Minibinder designs against a Flavobacteriaceae lipocalin-like domain-containing protein

A phenylalanine on a helical stretch of the target sat at the heart of the site, where the binder's second and third helices met around it. The target was a lipocalin-like domain-containing protein from Flavobacteriaceae, and the binder had 72 residues in three helices. All structures and binding outcomes here were computed by a predictive model, and none was measured in an assay.

Target sequence: MSKTIQIVVILVIAIFNQSCSDDDFFIDNINETFVDGQWELINSTENGTAITLTDCDKMSTIEFIDSSDEAIIATYNLIADDCEMTTNSTETYTITINTLTITNNLVYEIRIENEQTLVLTSTQNDISVVDTYNRL

Starting binder: SEEEAKELKEIIEELIELLKEVAKAGDEEKLKKLAMIIIMLAQIYRAYDREEAREFMKEVFRIYMKFMEEHQ

Predicted structure:
Amino acid sequence: MSKTIQIVVILVIAIFNQSCSDDDFFIDNINETFVDGQWELINSTENGTAITLTDCDKMSTIEFIDSSDEAIIATYNLIADDCEMTTNSTETYTITINTLTITNNLVYEIRIENEQTLVLTSTQNDISVVDTYNRL
Amino acid sequence: SEEEAKELKEIIEELIELLKEVAKAGDEEKLKKLAMIIIMLAQIYRAYDREEAREFMKEVFRIYMKFMEEHQ
Repeated sequence: MSKTIQIVVILVIAIFNQSCSDDDFFIDNINETFVDGQWELINSTENGTAITLTDCDKMSTIEFIDSSDEAIIATYNLIADDCEMTTNSTETYTITINTLTITNNLVYEIRIENEQTLVLTSTQNDISVVDTYNRL
Repeated sequence: SEEEAKELKEIIEELIELLKEVAKAGDEEKLKKLAMIIIMLAQIYRAYDREEAREFMKEVFRIYMKFMEEHQ
């Protein structure tokens, strides 16, 4: 083993010993590790009440790109019976523990289940909104 | 260097195998500590191969999450 790698391993162990175990470390790293990729909207609730999503609504996606810390948001809605893309933006995101922050002050509580389900919770005009996505 | 990347990769792989043994032993505190060490090494490994580093971290977290589910 090269001296450089030996030094790196020793430094990591030393840094870890100074920073005690923290459940926040795991939550933060799990969310950051698994959020990468493309997610399709499958369900939405407002104050716990299910919102009926059209097939058009379910075309909506979020893609998280780990290499550039970017979220590509594509939202589709029916407008006068036409399925239209109502949002198409690329934003910077950060994750701190259970908080996902997207540029323009979009703040969510994030939860990822079984690598396949992404749950974003926010409060919009005093309404609790829970959006659920499946990994594509 | 490529030699340094190969050495770090081999260390991470060996520690992941050790993590599996710690999980079988049921020792939550050792599991958490070892998992954190591996994640930190994988974060350093991103400089050599970002995609492979992410796969290492995914494997560690799968072991961790399965352990926590089974031992609740």

That phenylalanine, target F26, belonged to a hydrophobic surface with F16, F25, I30 and F34, bordered by the acidic D23, D66 and E115. Binder helix 1 lay along the target's N-terminal end. Each design was made from the best so far, called the baseline, and every replacement was in the binder.

1. M36->I/I44->L changed two helix 2 residues: M36 had rested against target F16, F25 and F26, and I44 against V8. The design was predicted to match the baseline in binding, and was not kept. I36 met target I15, D22 and F25, while L44 only grazed I7 and L11. On helix 1, E7 took over the hydrogen bond to target T4 from E4. One set of hydrophobic contacts seemed to stand in for another.

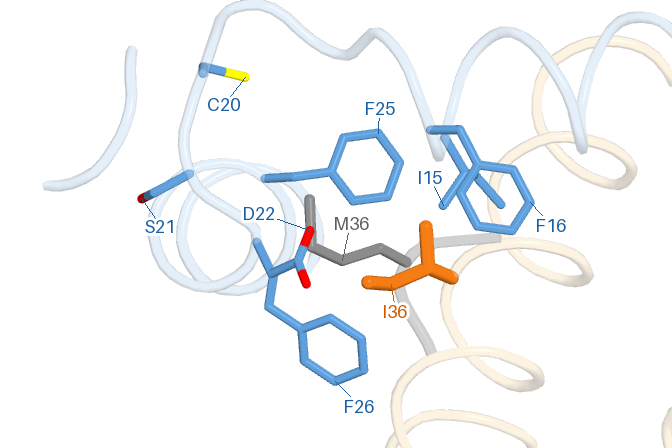
M36->I beside target I15, F16, D22, F25 and F26, with the old side chain gray, the new one orange and target residues blue. The close-ups each come from a single predicted structure, whose polar contacts are dashed; the description keeps to bonds found in a majority of the models.

2. Q43->N shortened a helix 2 amide that had hydrogen-bonded to target N29. Predicted binding came out stronger than for the baseline, and this design took its place. N43 kept the bond, binder I39 reached N29, and R50 gained a hydrogen bond to the backbone of target S67, although Y64 and M65 lost contact with target I30 and F34, respectively. The shorter side chain may have let helix 2 settle closer.

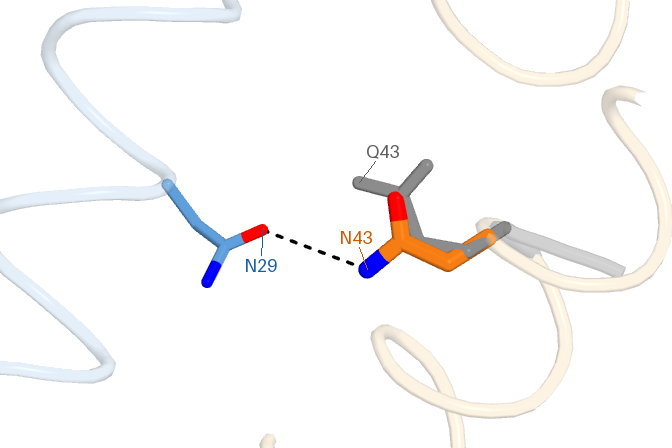
Q43->N with target N29.

3. E13->K reversed the charge of a helix 1 residue that had no steady contact with the target. The variant was expected to bind on par with the baseline, which stayed. K13 made no lasting contact either, and binder E7 and I11 let go of target M1. Charge probably mattered little this far from the interface.

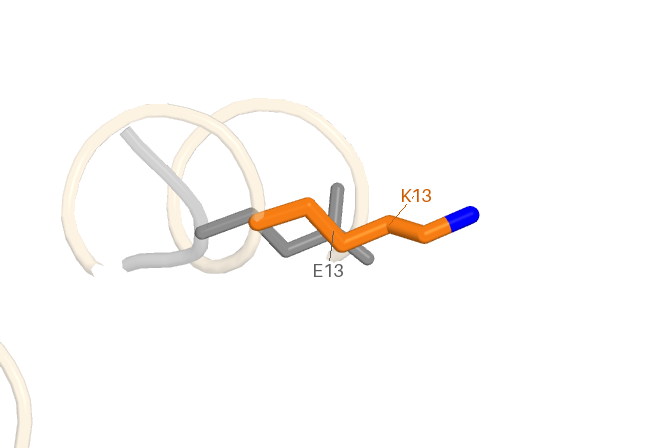
E13->K, with no target residue near enough to draw.

4. M57->L altered a helix 3 residue that had only brushed target T33. Predicted recognition of the target equaled that of the baseline, so M57 stayed. L57 brushed T33 in the same way, and binder R50 lost its bond to the target S67 backbone. Either hydrophobic side chain apparently served for so light a contact.

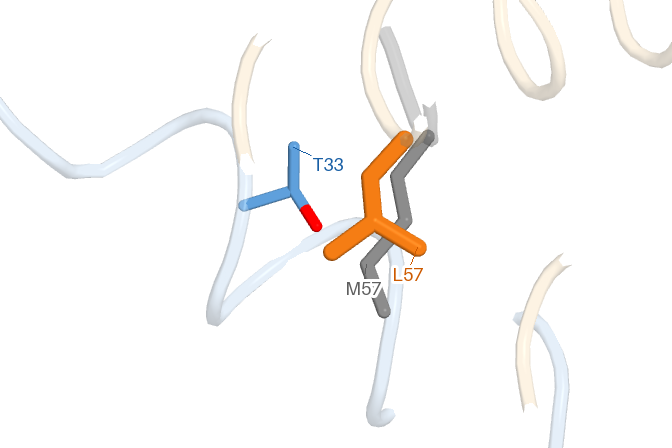
M57->L next to target T33.

5. K58->F put an aromatic ring on helix 3, where the lysine had lain against target F34. This design was predicted to fall far short of the baseline and was dropped. The binder could not be placed reliably, so its new contacts were unknown. Lysine can lay a flexible carbon chain along a ring while keeping its charge in water, and a rigid phenylalanine may not have fitted that space.

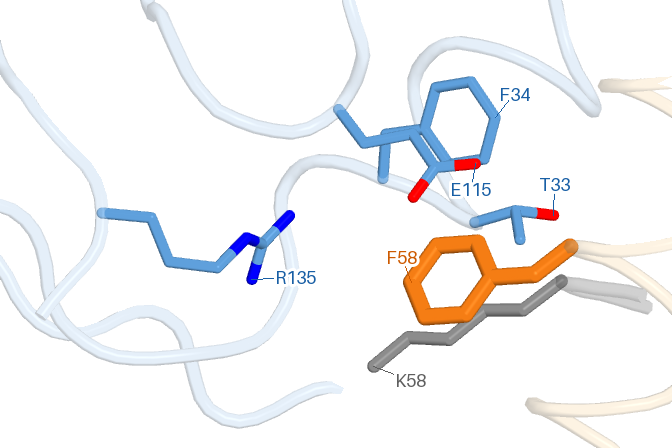
K58->F with target T33, F34, E115 and R135.

6. M40->A/R46->H changed helix 2, where M40 had contacted target V12 and F25, and R46 had formed a salt bridge with D66. Modelled binding came out stronger, making this the new baseline. Neither new residue touched the target steadily, and binder N43 lost its bond to N29. On helix 3, however, R54 gained a hydrogen bond to the target T33 backbone, and Y64 and M65 regained I30 and F34. Smaller side chains may have let that helix seat better, but neither replacement could be credited alone.

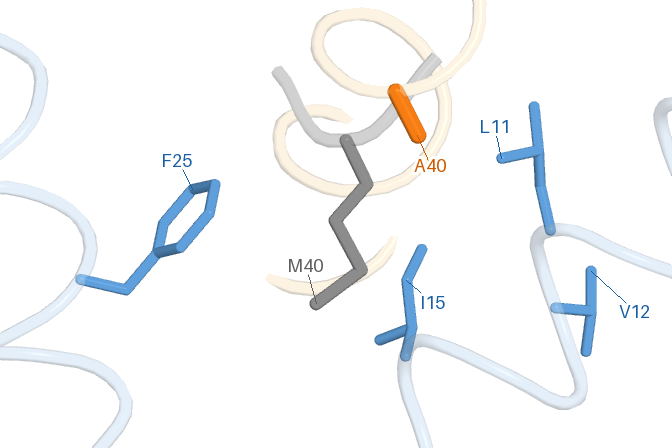
M40->A with target L11, V12, I15 and F25.

7. E4->Q removed a charge from helix 1, at a residue that by now only grazed target T4. The variant was expected to bind about as tightly as the baseline and was set aside. Q4 lightly touched target K3 and T4, which suggested a peripheral position with little need for an acid.

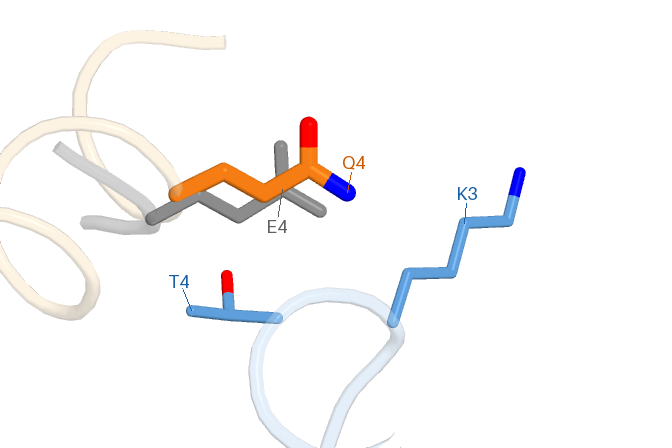
Target K3 and T4 beside E4->Q.

8. M65->L replaced a helix 3 methionine that had spanned target I30 and F34. Predicted recognition was far poorer than in the baseline, and M65 was retained. L65 held I30 but lost F34. Leucine is shorter and branched, so it probably lacked the reach to cover both.

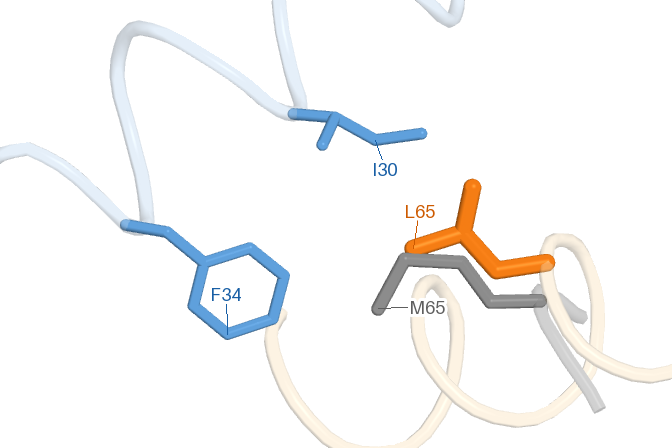
M65->L with target I30 and F34.

9. E7->D shortened a helix 1 acid that had lain against target S2 and hydrogen-bonded to it. This design matched the baseline in predicted binding and was not adopted. D7 bonded to the S2 backbone and met target M1 and I5, while binder K58 lost a contact with T33. The target's N-terminus seemed able to accommodate either length.

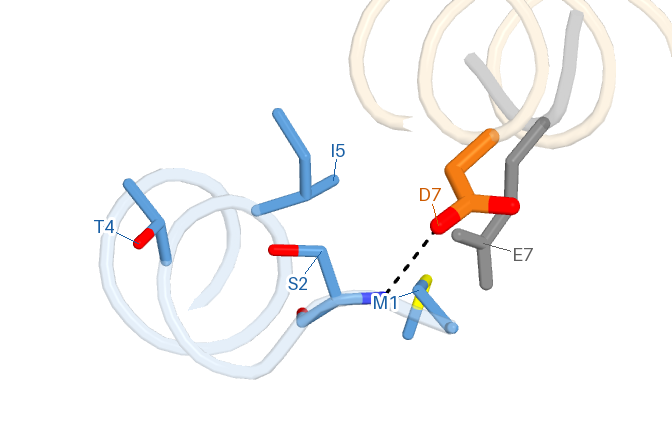
E7->D among target M1, S2, T4 and I5.

10. R50->S cut back a helix 3 arginine that had formed a salt bridge with target D66 and rested on S67. Computed binding came out far weaker than for the baseline, which stood. S50 scarcely reached either residue. Binder H46 bonded to D66 and R54 paired with target D36, but R54 left the T33 backbone and Y64 left I30. The new polar contacts apparently could not substitute for a long cation reaching this loop.

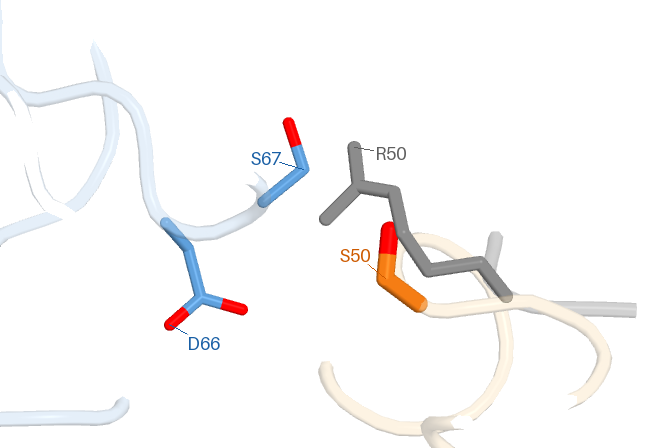
R50->S facing target D66 and S67.

11. R50->Y/R62->T exchanged two helix 3 arginines, which had formed salt bridges with target D66 and E115, respectively. The variant was expected to bind far more loosely than the baseline and was discarded. Y50 hydrogen-bonded to D66 and the S67 backbone, while T62 hardly touched E115. Losing both charge pairs was the likely cause, though the share of each replacement was unknown.

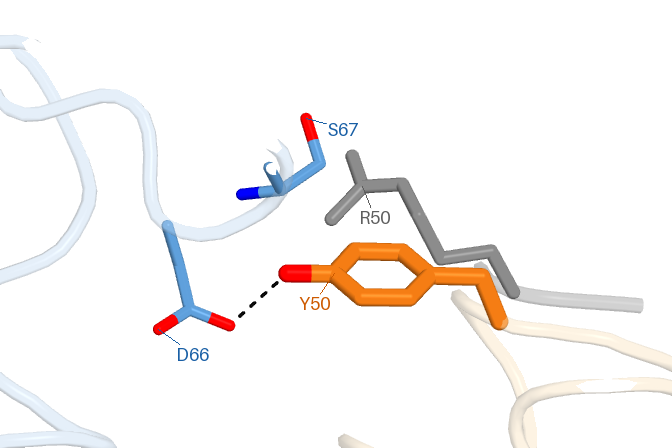
R50->Y with target D66 and S67.

12. K32->R/L41->K changed two helix 2 residues. K32 had formed a salt bridge with target D23 and leaned on F26, while L41 had no steady contact in this baseline. Predicted recognition was far poorer, and neither replacement was kept. No dependable binding arrangement emerged. K41 may have put a charge near the target's hydrophobic first helix, or the bulkier R32 may have fitted badly, but the two were not tested apart.

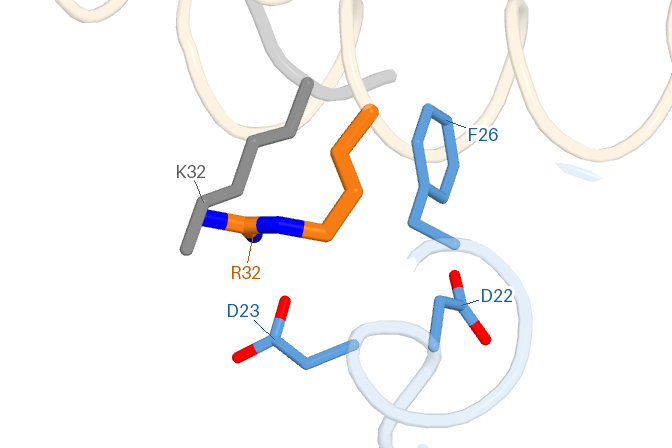
K32->R near target D22, D23 and F26.

13. R62->Y replaced the helix 3 arginine that had lain along target E115 and paired with its charge. This design was predicted to underperform the baseline by a wide margin, so R62 stayed. Its position on the target was too uncertain for contacts to be read. Tyrosine, like the threonine in design 11, could not form the salt bridge, which suggested a need for positive charge here.

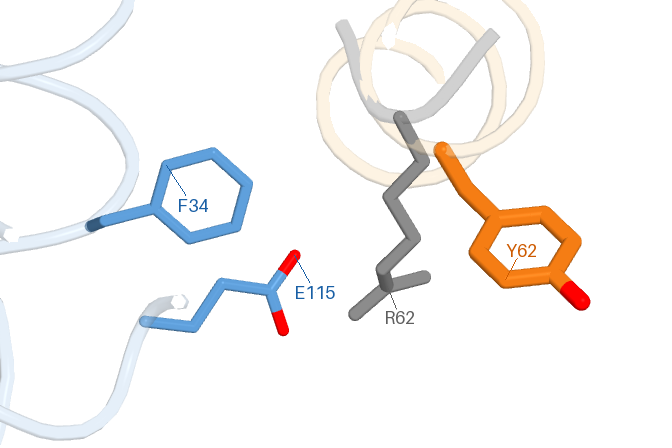
R62->Y with target F34 and E115.

14. F61->L reduced a helix 3 side chain that had sat among target F26, N29, I30, T33 and F34. Predicted binding came out far stronger, and this design became the baseline. L61 kept all of these but F26, which binder I39 now touched. Binder M57 settled onto T33 as K58 left it. The ring may have been too bulky for this hollow, with leucine letting its neighbors fit more closely.

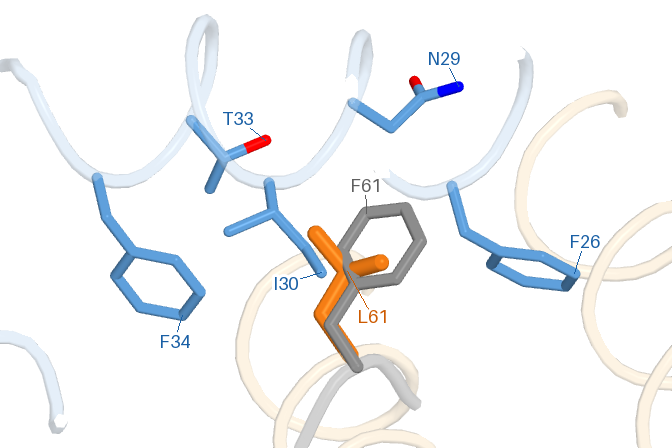
F61->L amid target F26, N29, I30, T33 and F34.

15. E4->R reversed the charge of the helix 1 residue that had skimmed target K3 and T4. The variant was expected to bind on par with the baseline and was not carried forward. R4 just touched T4. Together with design 7, this suggested that the position was indifferent to charge.

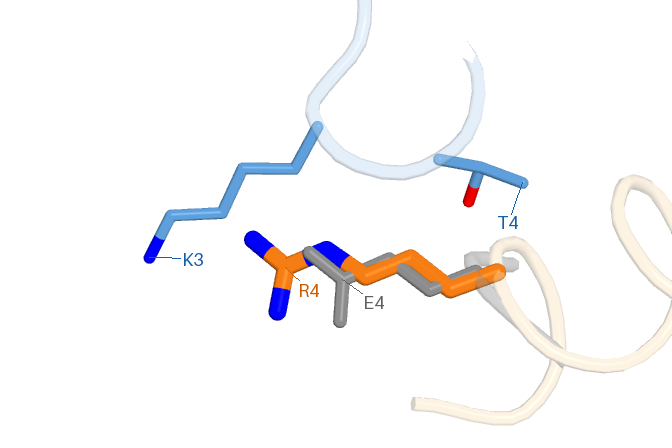
E4->R alongside target K3 and T4.

16. I11->V trimmed a helix 1 residue that had contacted target V8. Predicted recognition was about equal to that of the baseline, which was left unchanged. V11 had no steady target contact, so the contact with V8 probably contributed little.

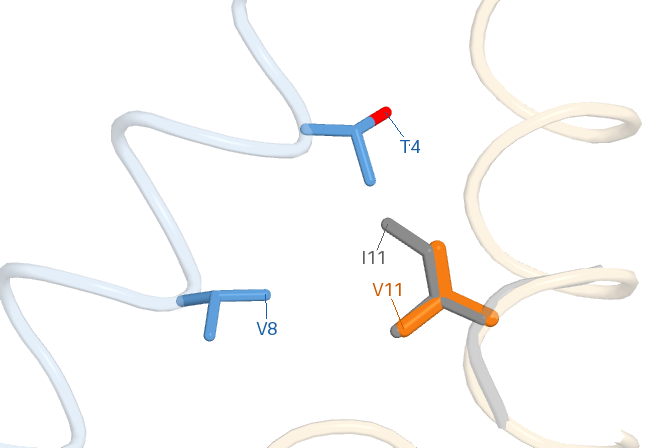
I11->V with target T4 and V8.

The best binder overall was design 14, carrying M40->A/Q43->N/R46->H/F61->L. It was predicted to bind far better than the starting binder, and its interface was modelled with confidence.

Final binder: SEEEAKELKEIIEELIELLKEVAKAGDEEKLKKLAMIIIALANIYHAYDREEAREFMKEVLRIYMKFMEEHQ

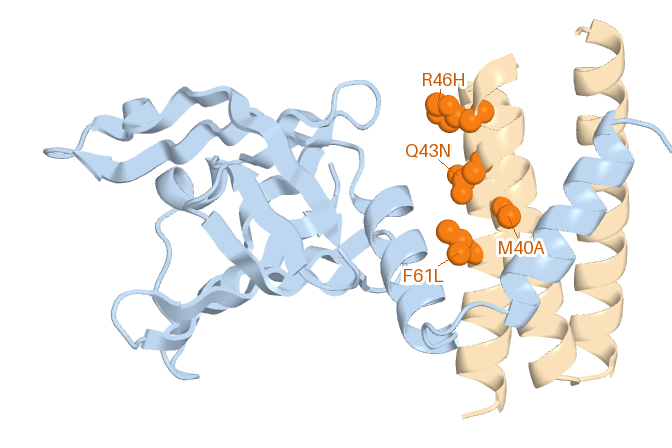
The whole final complex, with the target pale blue, the binder pale orange and side chains that differ from the start as orange spheres.

The predictions favored a binder anchored by helix 3, with fitted hydrophobic side chains on the target's I30, T33 and F34 surface: leucine over phenylalanine at binder position 61, methionine over leucine at 65, and lysine over phenylalanine at 58. Arginines at 50 and 62, facing target D66 and E115, were preferred to every neutral replacement tried. In the final model, binder R54 also paired with D66, K32 paired with D23, and A35, M36, I39 and Y64 surrounded target F26, though these were not tested singly.

On helix 2, the predictions favored the shorter N43 and the A40/H46 pair, even though none of them touched the target steadily in the end. Helix 1 positions 4, 7, 11 and 13 tolerated the replacements tried, without predicted gain. The changes to avoid were aromatic rings at 58 or 62, loss of charge at 50 or 62, a shorter reach at 65, and the K32->R/L41->K combination.